Engineer: The target is a DUF3223 domain-containing protein from Pseudomonadota, possibly just one domain of it, and the binder is a nanobody.

Target sequence: MAKAQPIEIAGHEFARKADALAFMKVMLNRYRPGDIVSTVDGAFLVEALKRHPDATSKIGPGVRNFEVRSADYGTQCFWILRTDGSEERFSYKKCV

Starting nanobody: EVKLVESGGGLVQPGGSLRLSCAASGSLSSFGLVGWYRQTPGKQRDLVADILRGGLAAYGDSVKGRFTISRDNTKNTVYLQMNSLKPEDTAVYYCYGFIRGHGDYWGQGTQVTVSS

Predicted starting complex, target first:
């Protein structure tokens, strides 16, 4: 019988994957489309992004900041603003 | 052409208060995020607080409950109200802003010294 493994991201400890997902969902929902993500939340997201299966390509030359943008059907998602001016969406769900 | 200029720094006793101001030469509403960092000699600049265009604020752990950031877009000014000051708050305080597509903007800094 497998036991849940805790997850640590940016100094936050989560007992289960579902706890980390809920934390990031609450974080996302503090923003509206067009908002720049705060420096505190951005620091967390940099560490979360390193866990993404495509982390190398998503990060690219480096993360400058994050933004929240509209997604389909009135939802929203995080976007990476890279140091070279390029941009890309990522799913926080894939970061856990 | 956008510049950030800090004012309001100075010497204050422990337990005292100061209010820092940061005047933007252009429209403050162009900044998606504005805030304050501080730096002591030999260390990196640390986040003190930032505030989004829509008013959502975040604070560094060491200043939560003591400092309040606000922005007044009609006066193009960002404020940092610093209460219950401690010697550990002694630093150069820098105004910071980010404009999407244009990058980071830094002020020249203002010294805050908390000492008996």
């Amino acid at each position: 019988m497998a036991k849940a493994q805790p997850i640590e991201i940016a100094g936050h400890e989560f007992a289960r994957k579902a706890d980390a997902l809920a934390f990031m969902k609450v974080m996302l929902n503090r923003y509206r489309p067009g908002d720049i993500v705060s420096t505190v939340d951005g620091a967390f997201l940099v560490e979360a992004l390193k866990r993404h299966p495509d982390a190398t390509s998503k990060i690219g030359p480096g993360v400058r900041n994050f933004e929240v943008r509209s997604a389909d059907y009135g939802t929203q998602c995080f976007w990476i603003l890279r140091t070279d001016g390029s941009e890309e969406r990522f799913s926080y769900k894939k970061c856990v | 052409e956008v510049k950030l200029v800090e004012s309001g720094g100075g010497l204050v006793q422990p337990g005292g208060s100061l209010r820092l101001s940061c005047a933007a030469s252009g429209s403050l509403s162009s900044f998606g995020l504005v805030g304050w960092y501080r730096q002591t000699p030999g260390k990196q600049r640390d986040l003190v607080a930032d505030i989004l265009r829509g008013g959502l604020a975040a604070y560094g752990d060491s200043v939560k409950g003591r400092f309040t950031i606000s922005r007044d877009n009609t006066k193009n000014t960002v404020y940092l109200q610093m209460n219950s000051l401690k010697p550990e708050d002694t630093a150069v305080y820098y105004c910071y802003g980010f404009i999407r597509g244009h990058g980071d903007y830094w002020g020249q800094g203002t010294q805050v010294t908390v000492s008996s």

Where is the site?

Analyst: It covers the target's stretch from Arg30 to Val40, mostly loop, and strand residues including Arg64, Glu67, Leu81 and Glu87. Numbering is sequential along each chain, not by antibody convention. All structures and outcomes here are computed, with no experimental confirmation. Each mutant is compared with the parent, the best design so far.

Engineer: What does methionine in place of Phe98, in CDR3, do?

Analyst: The mutant ranks far worse. Phenylalanine rests against the target's Ile36, Arg64, Asn65 and Leu81, while methionine yields no reliable binding arrangement. A flexible chain probably cannot replace that broad, rigid ring.

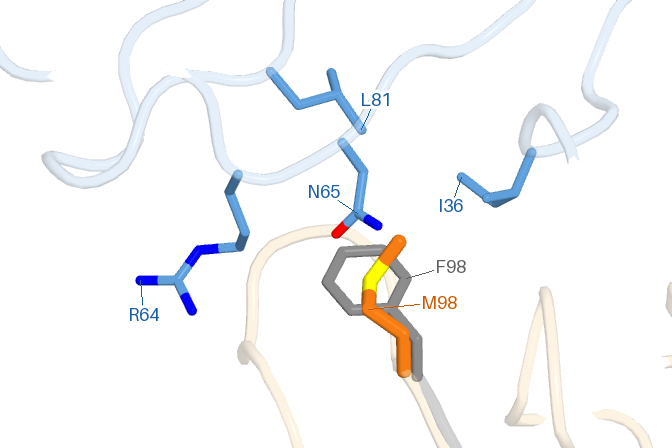
Methionine in place of Phe98 near Ile36, Arg64, Asn65 and Leu81, with the old side chain gray, the new orange and target residues blue. Dashes in these pictures mark polar contacts in a single prediction; some don't hold up in repeat predictions, and the text doesn't count them.

Engineer: And serine in place of Leu52, in CDR2?

Analyst: It ranks about the same, so the parent stays. Leucine lies against target Tyr31 and Asp35, whereas serine only grazes Asp35 and Ile36. Leucine's bulk seems dispensable.

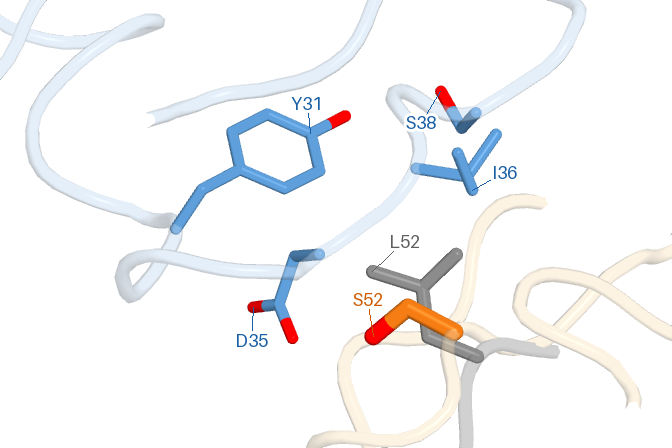
Serine in place of Leu52, near target Tyr31, Asp35 and Ile36.

Engineer: Suppose that serine comes with glycine in place of Ala58, also in CDR2?

Analyst: The modelled interface improves, making this the parent. Since serine alone is neutral, glycine appears to make the difference, at least alongside it. Yet it gives up alanine's contact with target Val40, so contacts don't explain the gain.

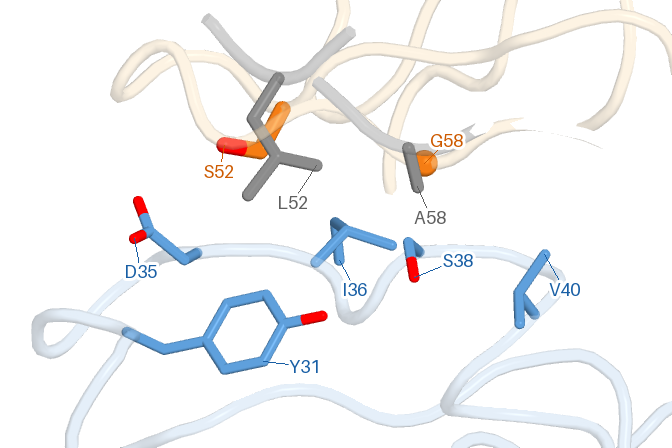
Serine in place of Leu52 and glycine in place of Ala58, near target Tyr31, Asp35 and Val40.

Engineer: What about serine in place of both Arg53 and Gly54, in CDR2?

Analyst: That ranks better and is carried forward. The old residues scarcely reach the target loop, but both serines hydrogen-bond to its Asp35, Ser54 through its backbone too. Small donors plausibly suit that carboxylate, though neither mutation is tested alone.

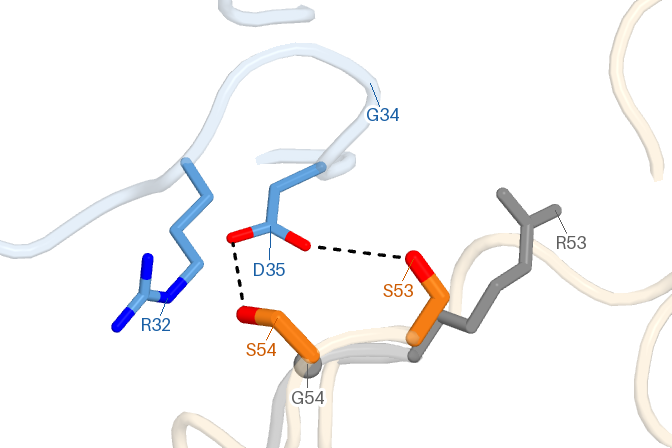
Serines in place of Arg53 and Gly54, near target Arg32, Gly34 and Asp35.

Engineer: Then aspartate in place of Ser53 and arginine in place of Ser54?

Analyst: This mutant ranks worse. Arg54 forms a salt bridge with target Asp35, but the serine hydrogen bonds disappear. Asp53 also sits near Asp35, and Arg54 near target Arg32, so like charges may outweigh the bridge.

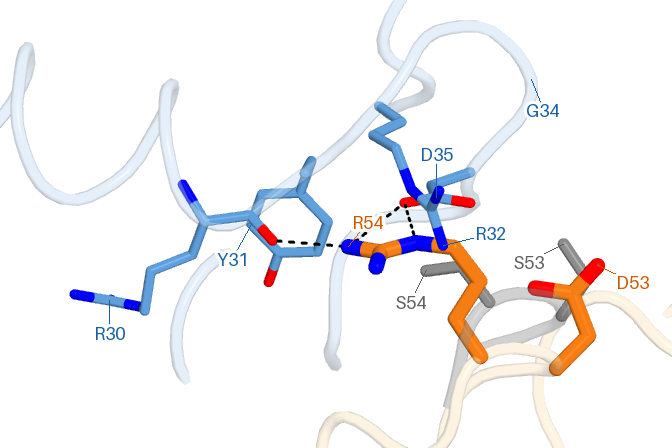
Aspartate in place of Ser53 and arginine in place of Ser54, near target Arg30, Arg32 and Asp35.

Engineer: How does valine in place of Leu56, in CDR2, fare?

Analyst: It ranks better and becomes the parent. Both side chains lean on target Arg30 and Tyr31. The shorter one may let the nanobody settle differently, since its Arg100 regains a salt bridge to target Glu87, lost when Ser53 and Ser54 came in.

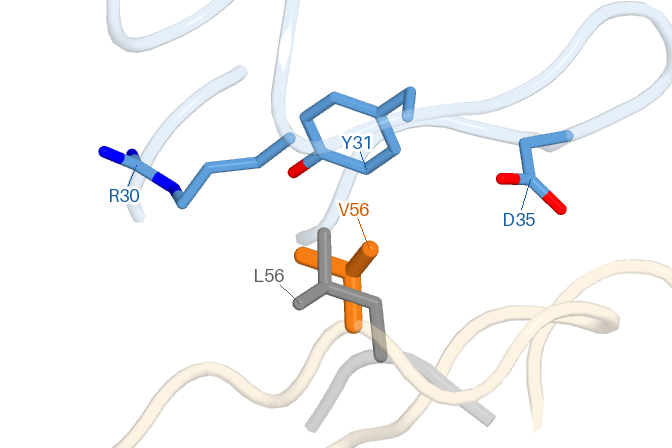
Valine in place of Leu56, near target Arg30 and Tyr31.

Engineer: What of phenylalanine in place of Leu33, in CDR1, with glycine in place of Ser52?

Analyst: The modelled interface deteriorates sharply. The parent's Leu33 meets target Ile36, and its Ser52 meets Tyr31 and Asp35, but the mutant cannot be placed with confidence. The ring may crowd the site, or glycine may loosen CDR2.

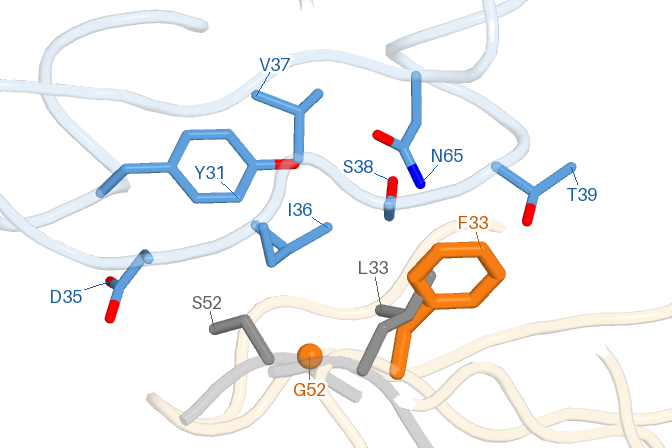
Phenylalanine in place of Leu33 and glycine in place of Ser52, near target Tyr31, Asp35 and Ile36.

Engineer: And arginine in place of Ser53, with lysine in place of Arg100, in CDR3?

Analyst: The pair ranks better, and both are kept. Ser53 by now only brushes target Asp35, while the restored arginine hydrogen-bonds to the backbone of Gly34. Lysine retains the salt bridges to target Glu67 and Glu87 and adds packing against Glu67 and Leu81, though Arg69's positive charge remains close. Either mutation could be responsible.

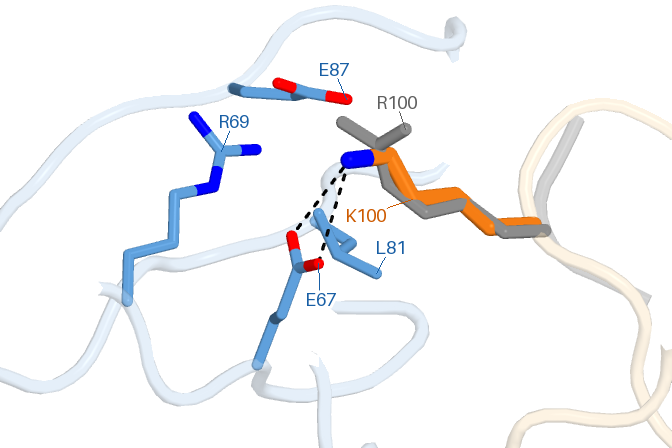
Lysine in place of Arg100, near target Glu67, Arg69, Leu81 and Glu87.

Engineer: What about isoleucine in place of Ser52, and arginine in place of His102, in CDR3?

Analyst: It ranks worse. Position 102 makes no lasting contact either way. Isoleucine extends the packing to target Ser38, but the nanobody's Ser54 loses its backbone hydrogen bond to Asp35, suggesting that the bulk displaces CDR2.

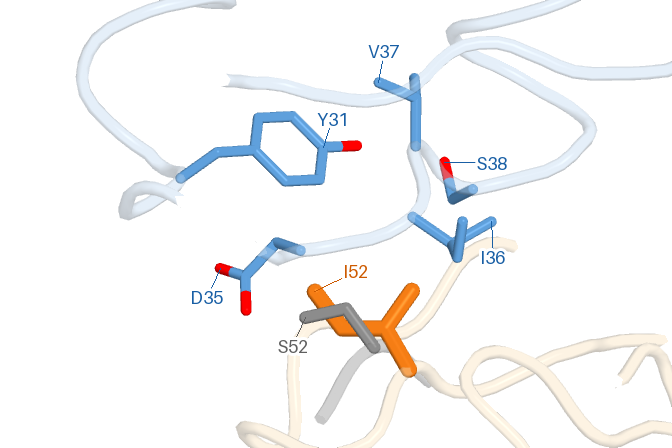
Isoleucine in place of Ser52, near target Tyr31, Asp35 and Ser38.

Engineer: Aspartate in place of Ser54, together with asparagine in place of Lys100?

Analyst: The ranking holds level, and the parent stays. Asp54 keeps the backbone hydrogen bond to target Asp35, despite their like charges. Asn100 trades salt bridges for hydrogen bonds to the same glutamates, so positive charge may be optional there.

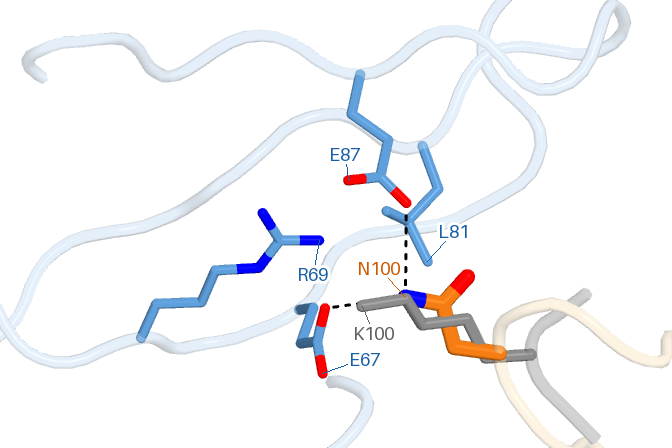
Asparagine in place of Lys100, near target Glu67, Leu81 and Glu87.

Engineer: How about glutamate in place of Ser54 and threonine in place of Phe98?

Analyst: That ranks far worse. Glu54 retains only the backbone hydrogen bond to target Asp35, and Thr98 loses steady touch with the target. Given the methionine result, the missing ring is the likelier cause.

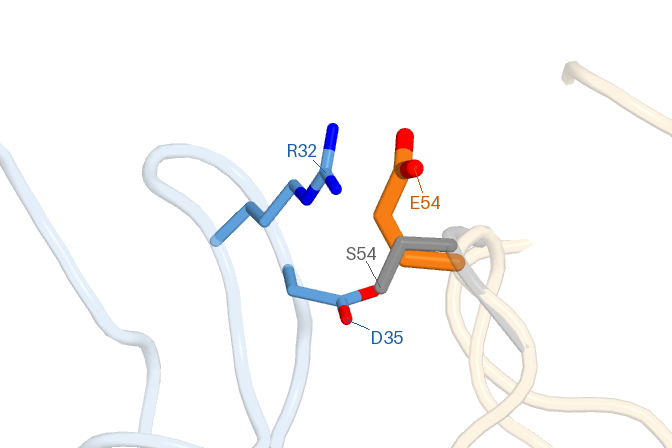
Glutamate in place of Ser54, near target Arg32 and Asp35.

Engineer: And serine in place of Asp50, in CDR2, with tyrosine in place of Phe98?

Analyst: The modelled interface deteriorates greatly. Ser50 still hydrogen-bonds to target Thr39 but loses aspartate's packing on Ser38 and Thr39. Tyrosine loses target Leu81, perhaps because its hydroxyl shifts the ring. Their effects can't be separated.

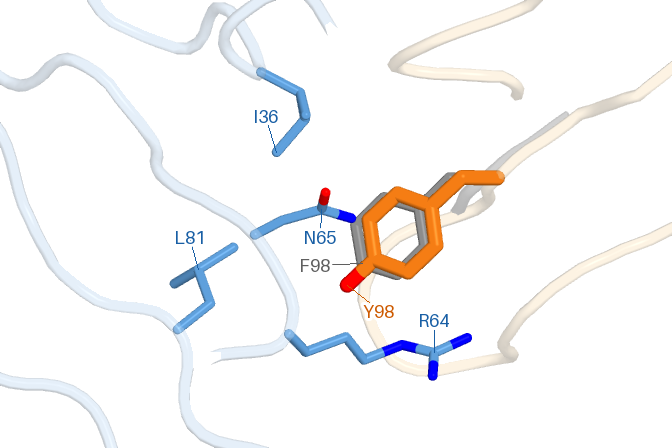
Tyrosine in place of Phe98, near target Ile36, Arg64, Asn65 and Leu81.

Engineer: What follows from tryptophan in place of Lys100 and leucine in place of Asp104, both in CDR3?

Analyst: The mutant ranks much worse. Tryptophan lies against target Arg64, Leu81 and Gly85 and hydrogen-bonds to Glu87, but abandons Glu67. Leucine forfeits aspartate's salt bridge to Arg64. Added hydrophobic surface apparently cannot replace those polar pairings.

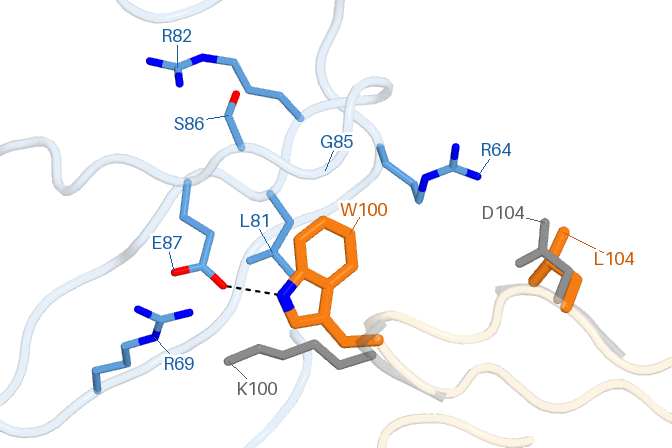
Tryptophan in place of Lys100 and leucine in place of Asp104, near target Arg64, Leu81 and Glu87.

Engineer: Isoleucine in place of Ser52, this time with arginine in place of Val56?

Analyst: It ranks far worse. Isoleucine again comes with a weakened hold by Ser54 on target Asp35. Arg56 loses valine's contact with target Tyr31 and brings positive charge beside Arg30, which may explain the steeper drop.

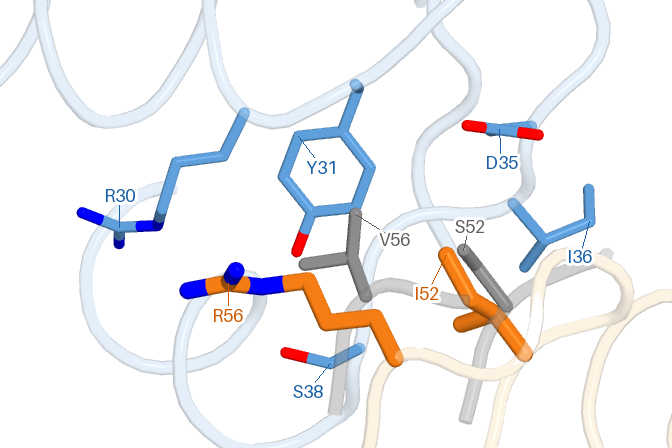
Isoleucine in place of Ser52 and arginine in place of Val56, near target Arg30, Tyr31 and Asp35.

Engineer: In CDR1, what about proline in place of Gly32 and valine in place of Leu33?

Analyst: The modelled interface deteriorates. Both new residues press on target Ile36, which leucine also meets and glycine only skims. The contacts offer no clear reason, though proline could constrain the loop.

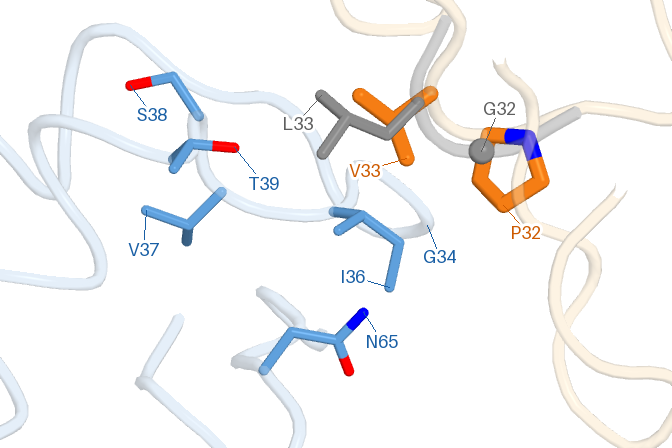
Proline in place of Gly32 and valine in place of Leu33, near target Ile36.

Engineer: And tyrosine in place of Gly32, with leucine in place of Phe98?

Analyst: This one ranks far worse. Tyrosine gains packing on target Gly34 and Ile36, but Leu98 keeps only Ile36, letting go of Arg64, Asn65 and Leu81. Leucine seems unable to span the patch.

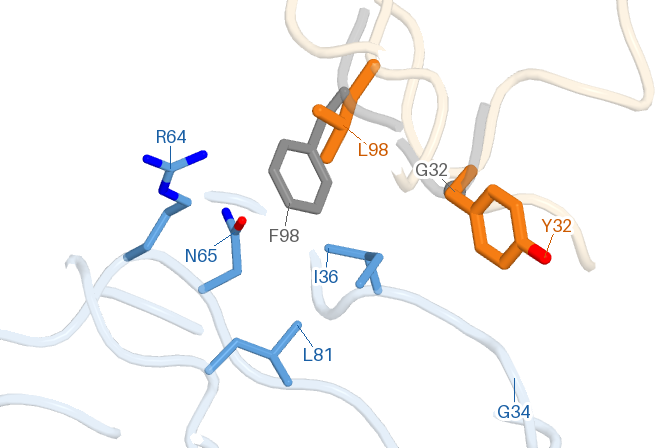
Tyrosine in place of Gly32 and leucine in place of Phe98, near target Gly34, Ile36, Arg64 and Leu81.

Engineer: Serine in place of Gly32, and glutamate in place of Asp104?

Analyst: They rank worse together. Serine settles against target Ile36, but glutamate, despite its matching charge, loses the salt bridge to Arg64. Side-chain length may matter there.

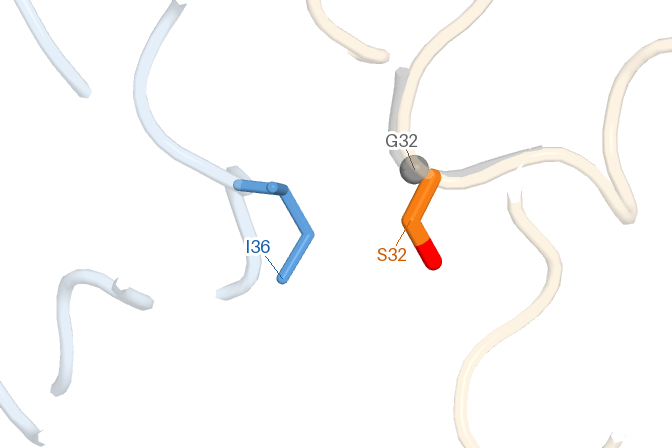
Serine in place of Gly32, near target Ile36.

Engineer: What about arginine in place of Val56 with serine in place of Gly58?

Analyst: The modelled interface deteriorates badly, and no dependable complex emerges. In the parent, valine packs against target Arg30 and Tyr31, and glycine skims Ser38 and Val40. Repulsion from Arg30 or crowding at position 58 could contribute.

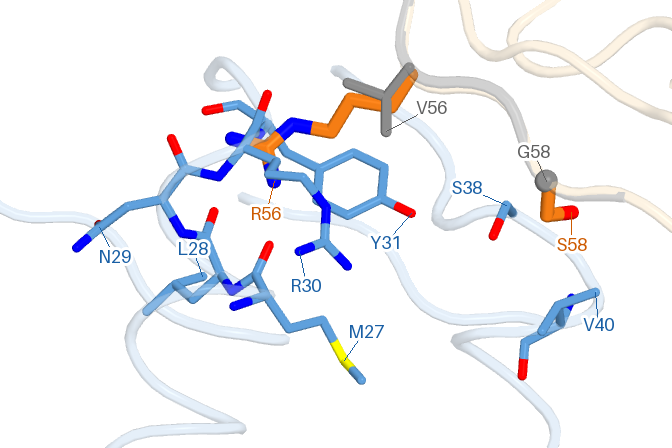
Arginine in place of Val56 and serine in place of Gly58, overlaid on the parent's pose near target Arg30, Tyr31 and Val40.

Engineer: Which design is best overall?

Analyst: The parent carrying Ser52, Ser54, Val56, Gly58 and Lys100, with its original Arg53 restored. It ranks far better than the start, and its predicted interface is confident.

Final nanobody: EVKLVESGGGLVQPGGSLRLSCAASGSLSSFGLVGWYRQTPGKQRDLVADISRSGVAGYGDSVKGRFTISRDNTKNTVYLQMNSLKPEDTAVYYCYGFIKGHGDYWGQGTQVTVSS

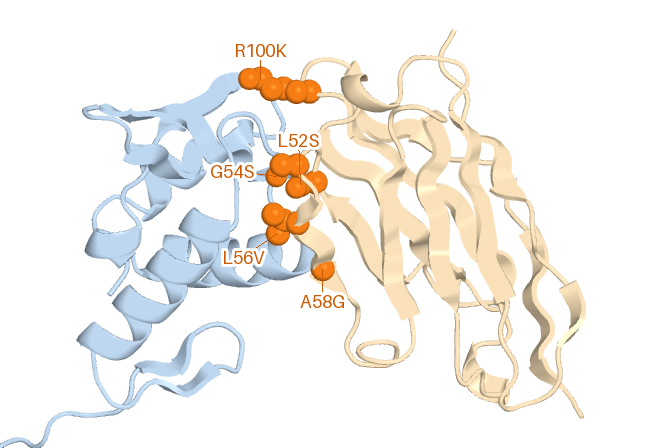
The final complex, with the target pale blue, the nanobody pale orange and side chains differing from the start as orange spheres.

Engineer: So what does this target want from a binder?

Analyst: The predictions favor Phe98 spanning the target's Ile36, Arg64, Asn65 and Leu81, with Leu33 also on Ile36. In CDR2 they favor Asp50 hydrogen-bonding to target Thr39, small serines at 52 and 54 beside Asp35, compact Val56 against Arg30 and Tyr31, and glycine at 58. CDR3 does best with a hydrogen-bond donor such as Lys100 reaching target Glu67 and Glu87, and Asp104 paired with Arg64.

They disfavor replacing Phe98 and, judging from combined mutations, isoleucine at 52, arginine beside target Arg30, replacing Gly32, and trading CDR3's polar pairings for hydrophobic bulk.